Substitutions in a nanobody designed against a PadR family regulator

The target was a PadR family DNA-binding transcriptional regulator from Bacillota, or possibly one domain of it: MKLKFKSGRHAPSFVLLMLAEEPAYGGLLLEKFEKRVPYNRMDSAATYRVLKELEKCGAIESYWDTPLSGRPKKWYRITAYGWDLLEEFKEDIYQSLRGLEFFLEMYRDIKKERREP

The starting binder was a 125-residue nanobody (VHH): QVQLQESGGGLVQPGGSLRLSCAASGFTFSDYGMSWVRQAPGEGREWVSYINKNSNNIYYADSVKGRFTIARDNVKNTLYLLMDSLKSDDTAVYYCARHDRTSGSSSLSGLDPVWGQGTQVTVSS

Predicted complex (target, then binder):
């Protein structure tokens, strides 16, 4: 059996976090994920799905910007509700981190006990 | 049995005022952020205003800033929208919406708001 770790558990948290820093369109978000998030697993489909759901629940809002040349871009910005939701996402991230820290400590302790002849 | 009941809509002339109310029941009102959302004929829904549970984070759409005031009474389980300086562009059905909360997960599953039935506001000369 081949294990596959899903990249999407915290995808909404990271999308909303990047939009809390500054407004962005989908392509800019993908670029920011690739350049700034270690071990980034966000793909285009996941990013746009998250943007749609965050807008549907009121956490972000969109507006159009048309550059002098090229196609219009749909920009997103975080809302006041989005900031409250981001705080809840932060608490979820913290709890996940504590669980991962426990795993690594337990692994280290198990390996230490096995250091025998 | 979660219920949101809007009231206070009606016909008003431009420049007039209305106060919308949303009576909440079937849940602990003070635990949830609340919004007003409006839908004009033939248009999509527009997020008009938001107030968090403690009333310390409040949002207004640019189209209503300075004219509308959101407030909540956590004792009476009621959300309000005070609308002043009404314009014809404010004509819409106004909905009360309860935002959901995460269950200790970053999942978006179950974050759809709970909606009321709406109250009609008509601004006409």
């Amino acid at each position: 059996m081949k294990l596959k770790f899903k990249s999407g558990r915290h995808a909404p948290s990271f999308v909303l976090l990047m939009l809390a820093e500054e407004p962005a369109y989908g392509g800019l978000l993908l670029e920011k994920f690739e350049k700034r998030v270690p071990y980034n697993r966000m793909d285009s489909a996941a990013t746009y799905r998250v943007l749609k759901e965050l807008e549907k629940c009121g956490a972000i809002e969109s507006y159009w910007d048309t550059p002098l040349s090229g196609r219009p871009k749909k920009w997103y910005r975080i809302t006041a509700y989005g900031w409250d939701l981001l705080e809840e996402f932060k608490e979820d991230i913290y709890q996940s981190l504590r669980g991962l820290e426990f795993f690594l400590e337990m692994y280290r302790d198990i390996k230490k006990e096995r250091r025998e002849p | 049995q979660v219920q949101l009941q809007e009231s206070g809509g009606g016909l008003v002339q431009p420049g007039g005022s209305l106060r919308l109310s949303c009576a909440a029941s079937g849940f602990t009102f003070s635990d949830y952020g609340m919004s007003w959302v409006r839908q004009a004929p033939g248009e999509g829904r527009e997020w008009v205003s938001y107030i968090n549970k403690n009333s310390n984070n409040i949002y207004y759409a640019d189209s209503v800033k300075g004219r509308f005031t959101i407030a909540r009474d956590n004792v009476k389980n009621t959300l309000y929208l005070l609308m002043d300086s009404l314009k014809s562009d404010d004509t819409a059905v106004y909905y009360c919406a309860r935002h959901d909360r995460t269950s200790g997960s970053s999942s978006l599953s179950g974050l759809d708001p709970v909606w009321g039935q709406g109250t009609q506001v008509t601004v006409s000369s």

The site was almost entirely helical. On the target, Pro12, Cys57, Ala80, Tyr81, Leu85 and Phe89 offered largely nonpolar surface, along with Gly58 in a loop. The charged residues were the acidic Glu53, Asp84, Glu88 and Asp92 and the basic Arg9 and Lys56.

All structures and binding effects described here were computed, not measured. Numbering runs sequentially along each chain and follows no antibody scheme. Each step made one substitution in the working design, meaning the best-ranked variant up to that point. Initially this was the starting nanobody, which could not be placed on the target with confidence.

The first step, His99Arg in CDR3, ranked lower than the start. It exchanged a compact ring for a long, positively charged side chain. Neither version had a reliable pose, so contacts could not explain the drop, and His99 stayed.

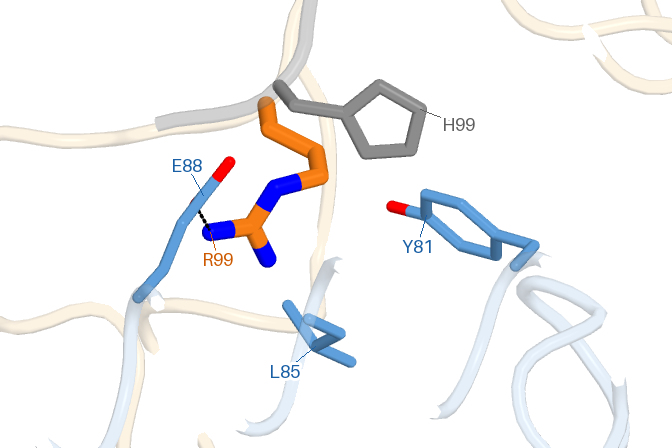
His99Arg near target Tyr81, Leu85 and Glu88, with the old binder laid onto the new pose, the old side chain in gray, the new one in orange and target residues in blue. Throughout, dashed lines are the polar contacts of just the one model drawn; only those that persist from model to model count as bonds in the text.

Ile58Ala in CDR2 was expected to hurt. Alanine removed most of a branched hydrophobic side chain, but with the placement still uncertain, it was unclear whether that mattered at the interface or within the nanobody. Isoleucine was retained.

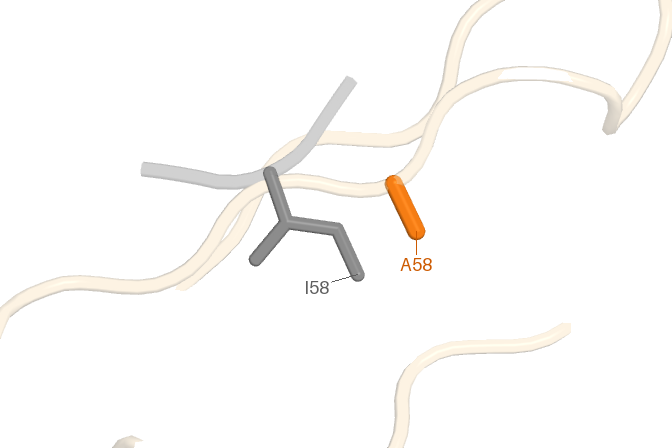
Ile58Ala, with no target residue close enough to be drawn.

Gly104Gln in CDR3 was predicted to be tolerated, ranking about level with the start. Adding a polar side chain at this flexible position did not settle the pose, and the substitution was not kept.

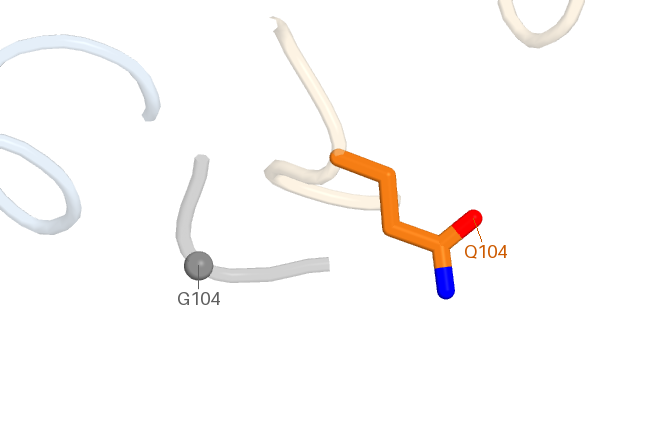
Gly104Gln, with the old binder laid onto the new pose and no target residue near enough to show.

Asn57Arg in CDR2 scored below the working design. A positive charge might seem a natural match for a site with several acids, but no dependable binding arrangement emerged, and the binder kept its asparagine.

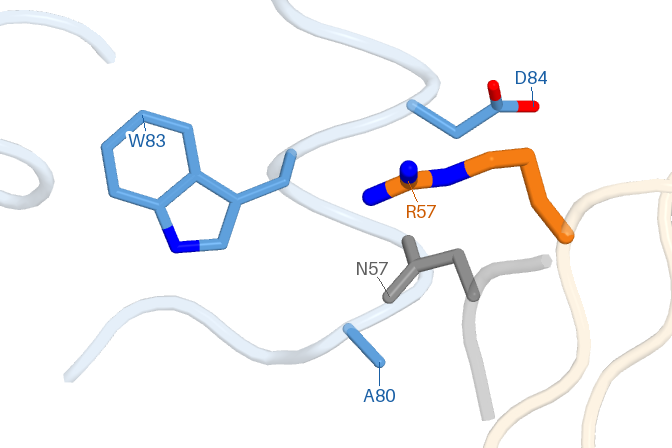
Asn57Arg with target Ala80, Trp83 and Asp84.

Ser106Met in CDR3 also ranked lower and was dropped. A small hydroxyl-bearing side chain gave way to a longer hydrophobic one, but the complex remained too uncertain to suggest why that fared worse.

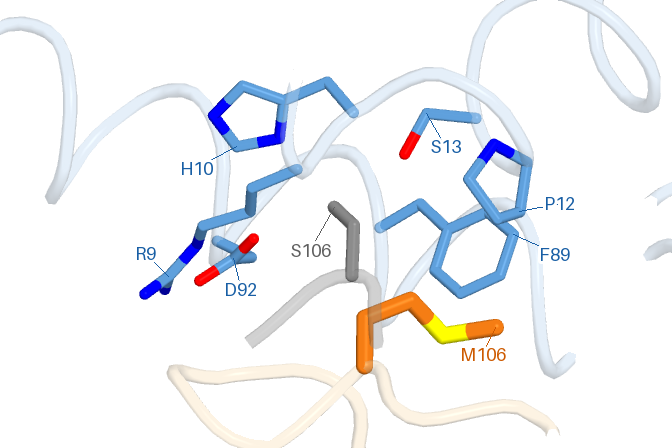
Ser106Met among target Arg9, His10, Pro12, Ser13, Phe89 and Asp92.

Asp100Gly in CDR3 scored far above the start and became the working design. The nanobody now had a credible pose, in which the backbone of Gly100 hydrogen-bonded to target Tyr81. Removing the carboxylate may have relieved repulsion from the acidic site or the cost of burying a charge. Glycine may also have allowed a backbone shape that aspartate disfavored, and this step could not separate these explanations.

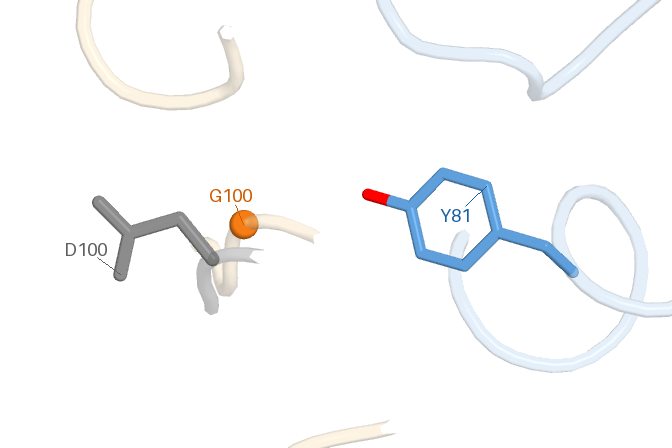
Asp100Gly beside target Tyr81.

Leu108Ile in CDR3 left the ranking essentially unchanged. Leucine rested against target Pro12, Glu53 and Leu54. Isoleucine kept those contacts and reached target Phe89, while binder Ser106 came against target His10. The patch seemed to accept either aliphatic shape, and since the added contacts brought no clear advantage, Leu108 stayed.

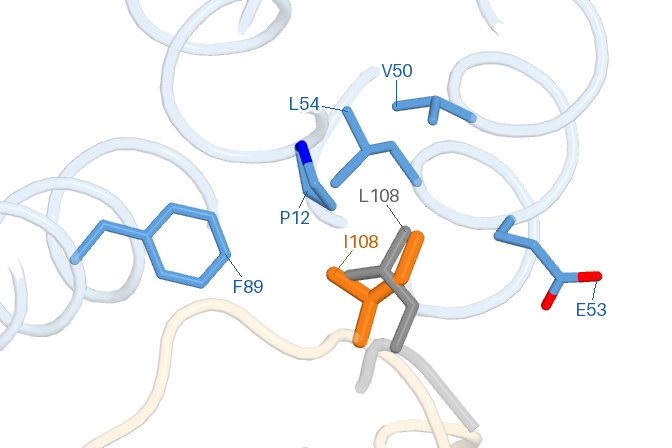
Leu108Ile with target Pro12, Val50, Glu53, Leu54 and Phe89.

Tyr59Phe in CDR2 was predicted to be advantageous and was carried forward with Gly100. Both rings lay against target Ala80, so the contacts alone did not explain the gain. The tyrosine hydroxyl had no hydrogen bond to the target, and removing it may have made the ring cheaper to bury against a nonpolar methyl group.

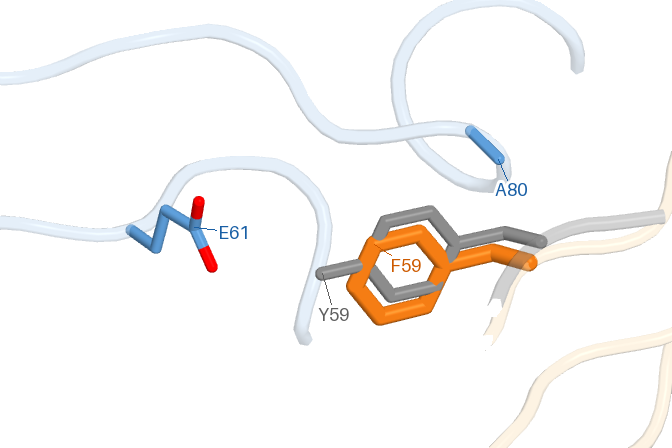
Tyr59Phe near target Glu61 and Ala80.

Asn52Lys in CDR2 ranked below the working design and was set aside. Asparagine only grazed target Asp84, whereas lysine packed against it and formed a salt bridge. However, binder Asn57 lost its hydrogen bonds to target Asp84 and the Ala80 backbone, and binder His99 lost its bond to the backbone of target Cys57. The new ion pair was apparently worth less than the network it disturbed.

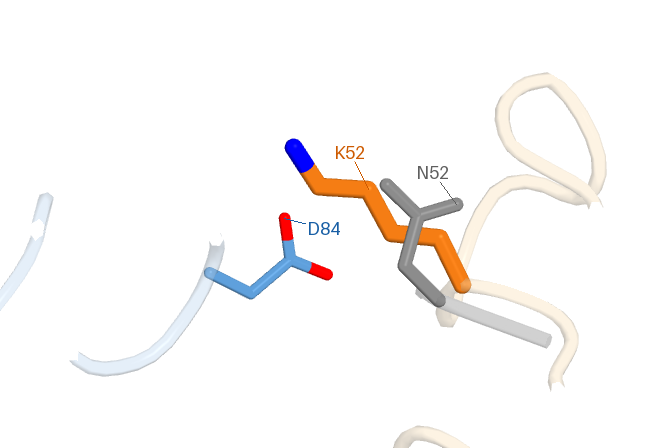
Asn52Lys beside target Asp84.

Leu111Arg in CDR3 was predicted to be damaging, so leucine remained. It had sat against target Cys57, Leu85 and Phe89, and arginine kept only Leu85 while forming a salt bridge with target Glu88. The backbone hydrogen bonds from binder Gly100 to target Tyr81 and from binder Thr102 to target Glu88 also disappeared. Binder Ser106 gained contact with Phe89, and binder Asp112 no longer sat near the like charge of target Glu53, but these gains seemingly could not repay the lost packing and backbone bonds.

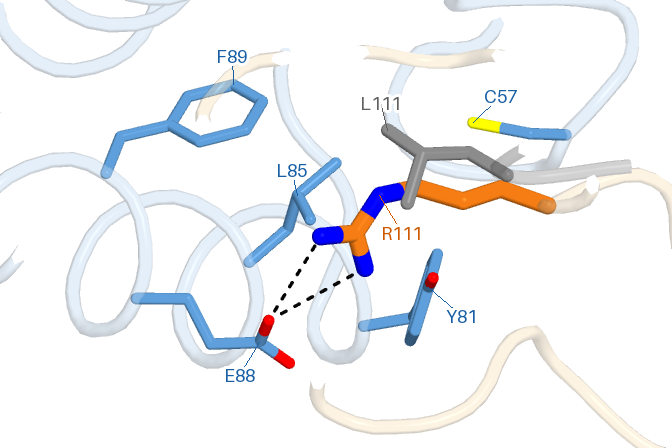
Leu111Arg among target Cys57, Tyr81, Leu85, Glu88 and Phe89.

Tyr50Phe in CDR2 scored below the working design and was not adopted. The ring still covered target Ala80, Tyr81 and Asp84, but the hydrogen bond to Asp84 went with the hydroxyl, and binder His99 lost its bond to the target Cys57 backbone. The contrast with binder position 59 suggested that the value of a tyrosine hydroxyl depended on its having a partner.

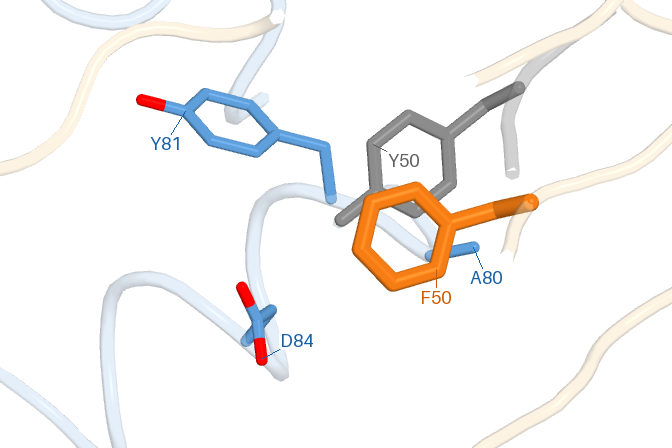
Tyr50Phe with target Ala80, Tyr81 and Asp84.

With Leu111Phe in CDR3, the design ranked far lower, and leucine again stayed. Phenylalanine touched the same target residues, Cys57, Leu85 and Phe89, and binder Ser106 even gained contact with target Arg9. Those contacts did not account for so large a fall. One possibility was that the rigid, bulky ring fitted poorly in a space suited to leucine.

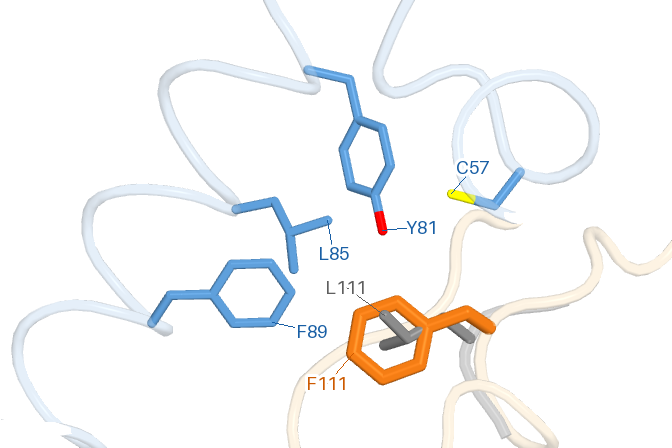
Leu111Phe among target Cys57, Tyr81, Leu85 and Phe89.

Thr102Val in CDR3 was expected to help, and it joined Gly100 and Phe59 in the working design. Valine preserved the backbone hydrogen bond to target Glu88 and the packing against Glu88 and Phe89, and extended that packing to Asp92. Further along the loop, binder Ser105 gained a backbone hydrogen bond to target Arg9, and binder Ser107 settled against Phe89. Valine has nearly the shape of threonine with a methyl in place of the hydroxyl, which probably suited the aromatic neighbor and let the loop sit more snugly.

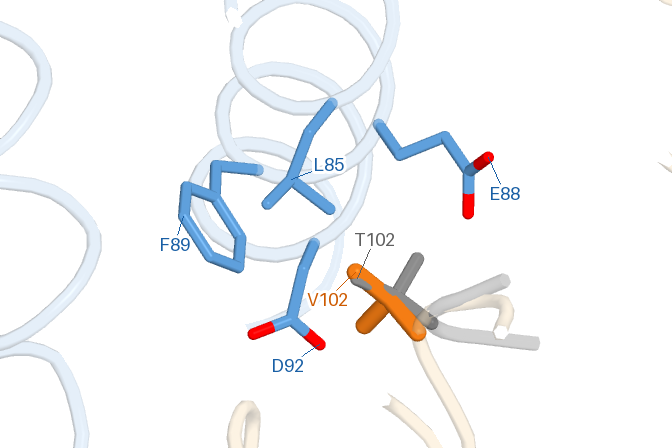
Thr102Val with target Leu85, Glu88, Phe89 and Asp92.

Asn52Arg in CDR2 scored below this new working design and was discarded. Asn52 by now lay against target Asp84, and arginine added a salt bridge to that contact. Meanwhile binder Asn57 lost its packing against Asp84 and its hydrogen bonds to Asp84 and the target Ala80 backbone. As with lysine, a long cation seemed to reach the acid at the expense of a well-placed neighbor.

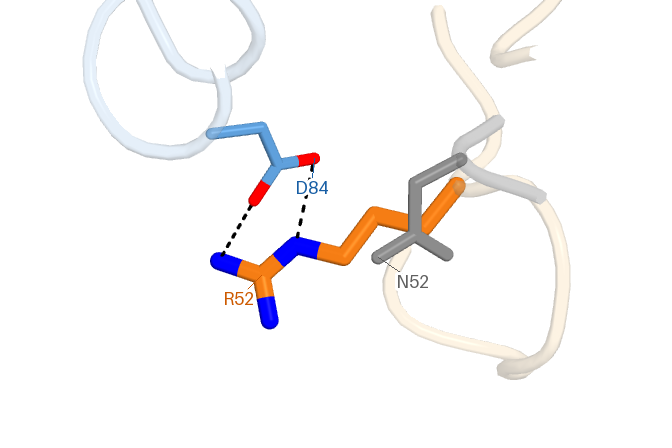
Asn52Arg beside target Asp84.

Tyr50Ile in CDR2 was predicted to be severely damaging, and tyrosine was kept. Isoleucine still met target Ala80 and Tyr81 but neither touched nor hydrogen-bonded to Asp84. Binder Trp47 shifted from target Cys57 and Gly58 to Tyr81, binder His99 picked up packing and a hydrogen bond with Asp84, and binder Asn57 lost its bond to the Ala80 backbone. The penalty exceeded that for phenylalanine, suggesting that the ring itself helped organize its surroundings.

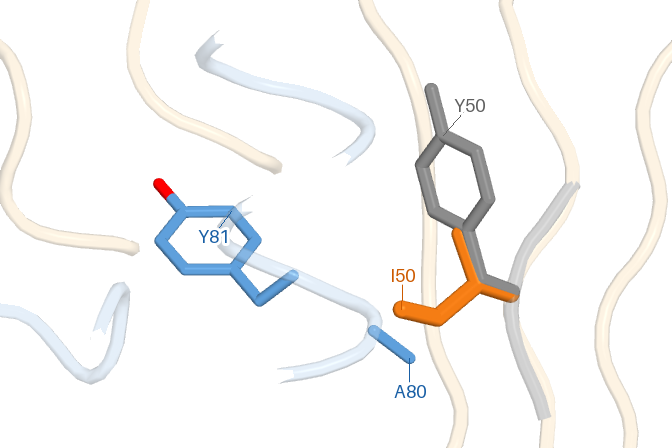
Tyr50Ile near target Ala80 and Tyr81, with the old binder laid onto the new pose.

His99Phe in CDR3 ranked lower and was not kept. Phenylalanine held the contact with target Tyr81 and added Gly58, but could not reproduce histidine's hydrogen bond to the target Cys57 backbone. Binder Trp47 also came away from Cys57 and Gly58, and binder Asn57 stopped packing against target Asp84. A new salt bridge from binder Arg101 to target Glu88 and new packing of binder Asp112 against target Lys56 apparently fell short of compensating.

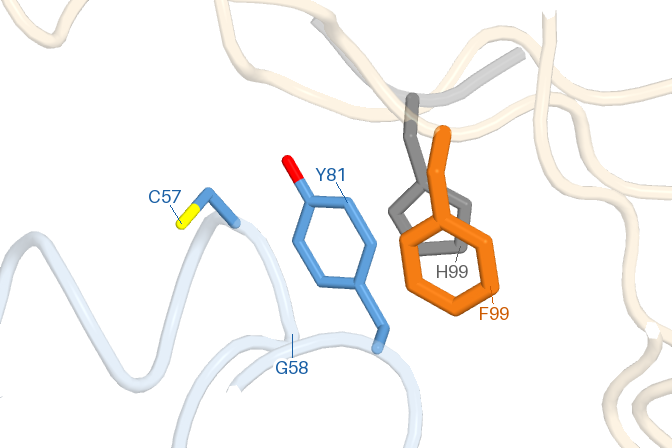
His99Phe with target Cys57, Gly58 and Tyr81.

Arg101Tyr in CDR3 was expected to hurt, so arginine stayed. Either residue made only glancing contact with target Glu88, and the losses appeared elsewhere. Binder Ser105 lost its backbone bond to target Arg9, while binder Ser107 and Asn57 lost their packing against target Phe89 and Asp84, respectively. The effect may therefore have been indirect, through the shape or charge of the loop.

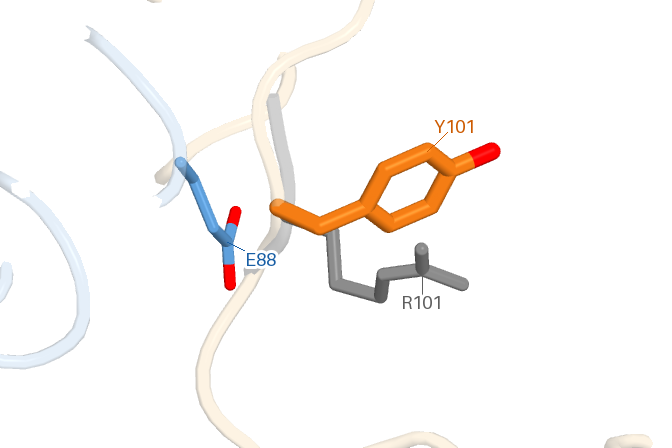
Arg101Tyr beside target Glu88.

Tyr50Ser in CDR2 scored far below the working design and was rejected. Tyrosine had spanned target Ala80, Tyr81 and Asp84 and hydrogen-bonded to Asp84, whereas the serine variant could no longer be placed reliably. A hydroxyl was presumably of little use without the ring to supply reach and packing.

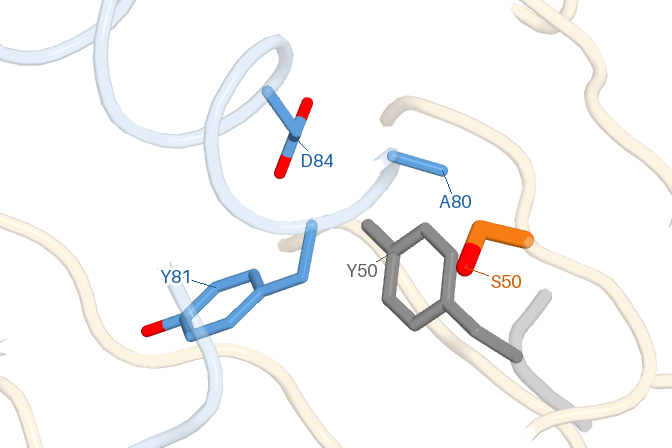
Tyr50Ser with target Ala80, Tyr81 and Asp84.

The best design overall was Tyr59Phe + Asp100Gly + Thr102Val, which ranked far higher than the start and had a moderately confident predicted interface. Its sequence was: QVQLQESGGGLVQPGGSLRLSCAASGFTFSDYGMSWVRQAPGEGREWVSYINKNSNNIFYADSVKGRFTIARDNVKNTLYLLMDSLKSDDTAVYYCARHGRVSGSSSLSGLDPVWGQGTQVTVSS

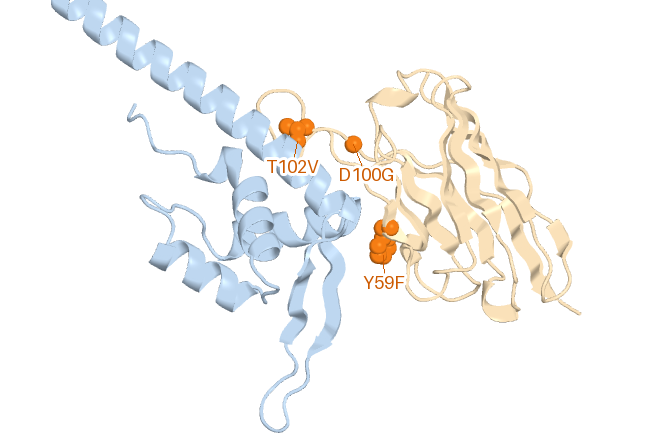
The whole final complex, with the target in pale blue, the binder in pale orange and the side chains that differ from the start as orange spheres.

In CDR2, the predictions favored aromatic packing and neutral hydrogen bond donors around target Ala80, Tyr81 and Asp84. Binder position 50 did best with both the ring and the hydroxyl of tyrosine, while position 59 preferred a plain phenyl ring. Asparagines at binder positions 52 and 57 suited Asp84, and the framework residue Trp47 covered target Cys57 and Gly58.

In CDR3, they favored glycine over aspartate at 100 most strongly, along with a hydrogen-bonding histidine at 99, arginine over tyrosine at 101 and valine at 102. Position 111 preferred leucine against target Cys57, Leu85 and Phe89, whereas 108 accepted leucine or isoleucine. Binder Ser105, Ser107, Asp112 and Pro113 also met the target in the model, with Asp112 forming a salt bridge to target Lys56, but they were never varied.

The predictions argued against long cations at binder positions 52 and 111, an aromatic ring at 111, and losing the ring at 50. Despite the acidic site, every variant that gained a salt bridge also lost existing hydrogen bonds and ranked lower. What they favored was closely fitting nonpolar side chains that left those hydrogen bonds intact.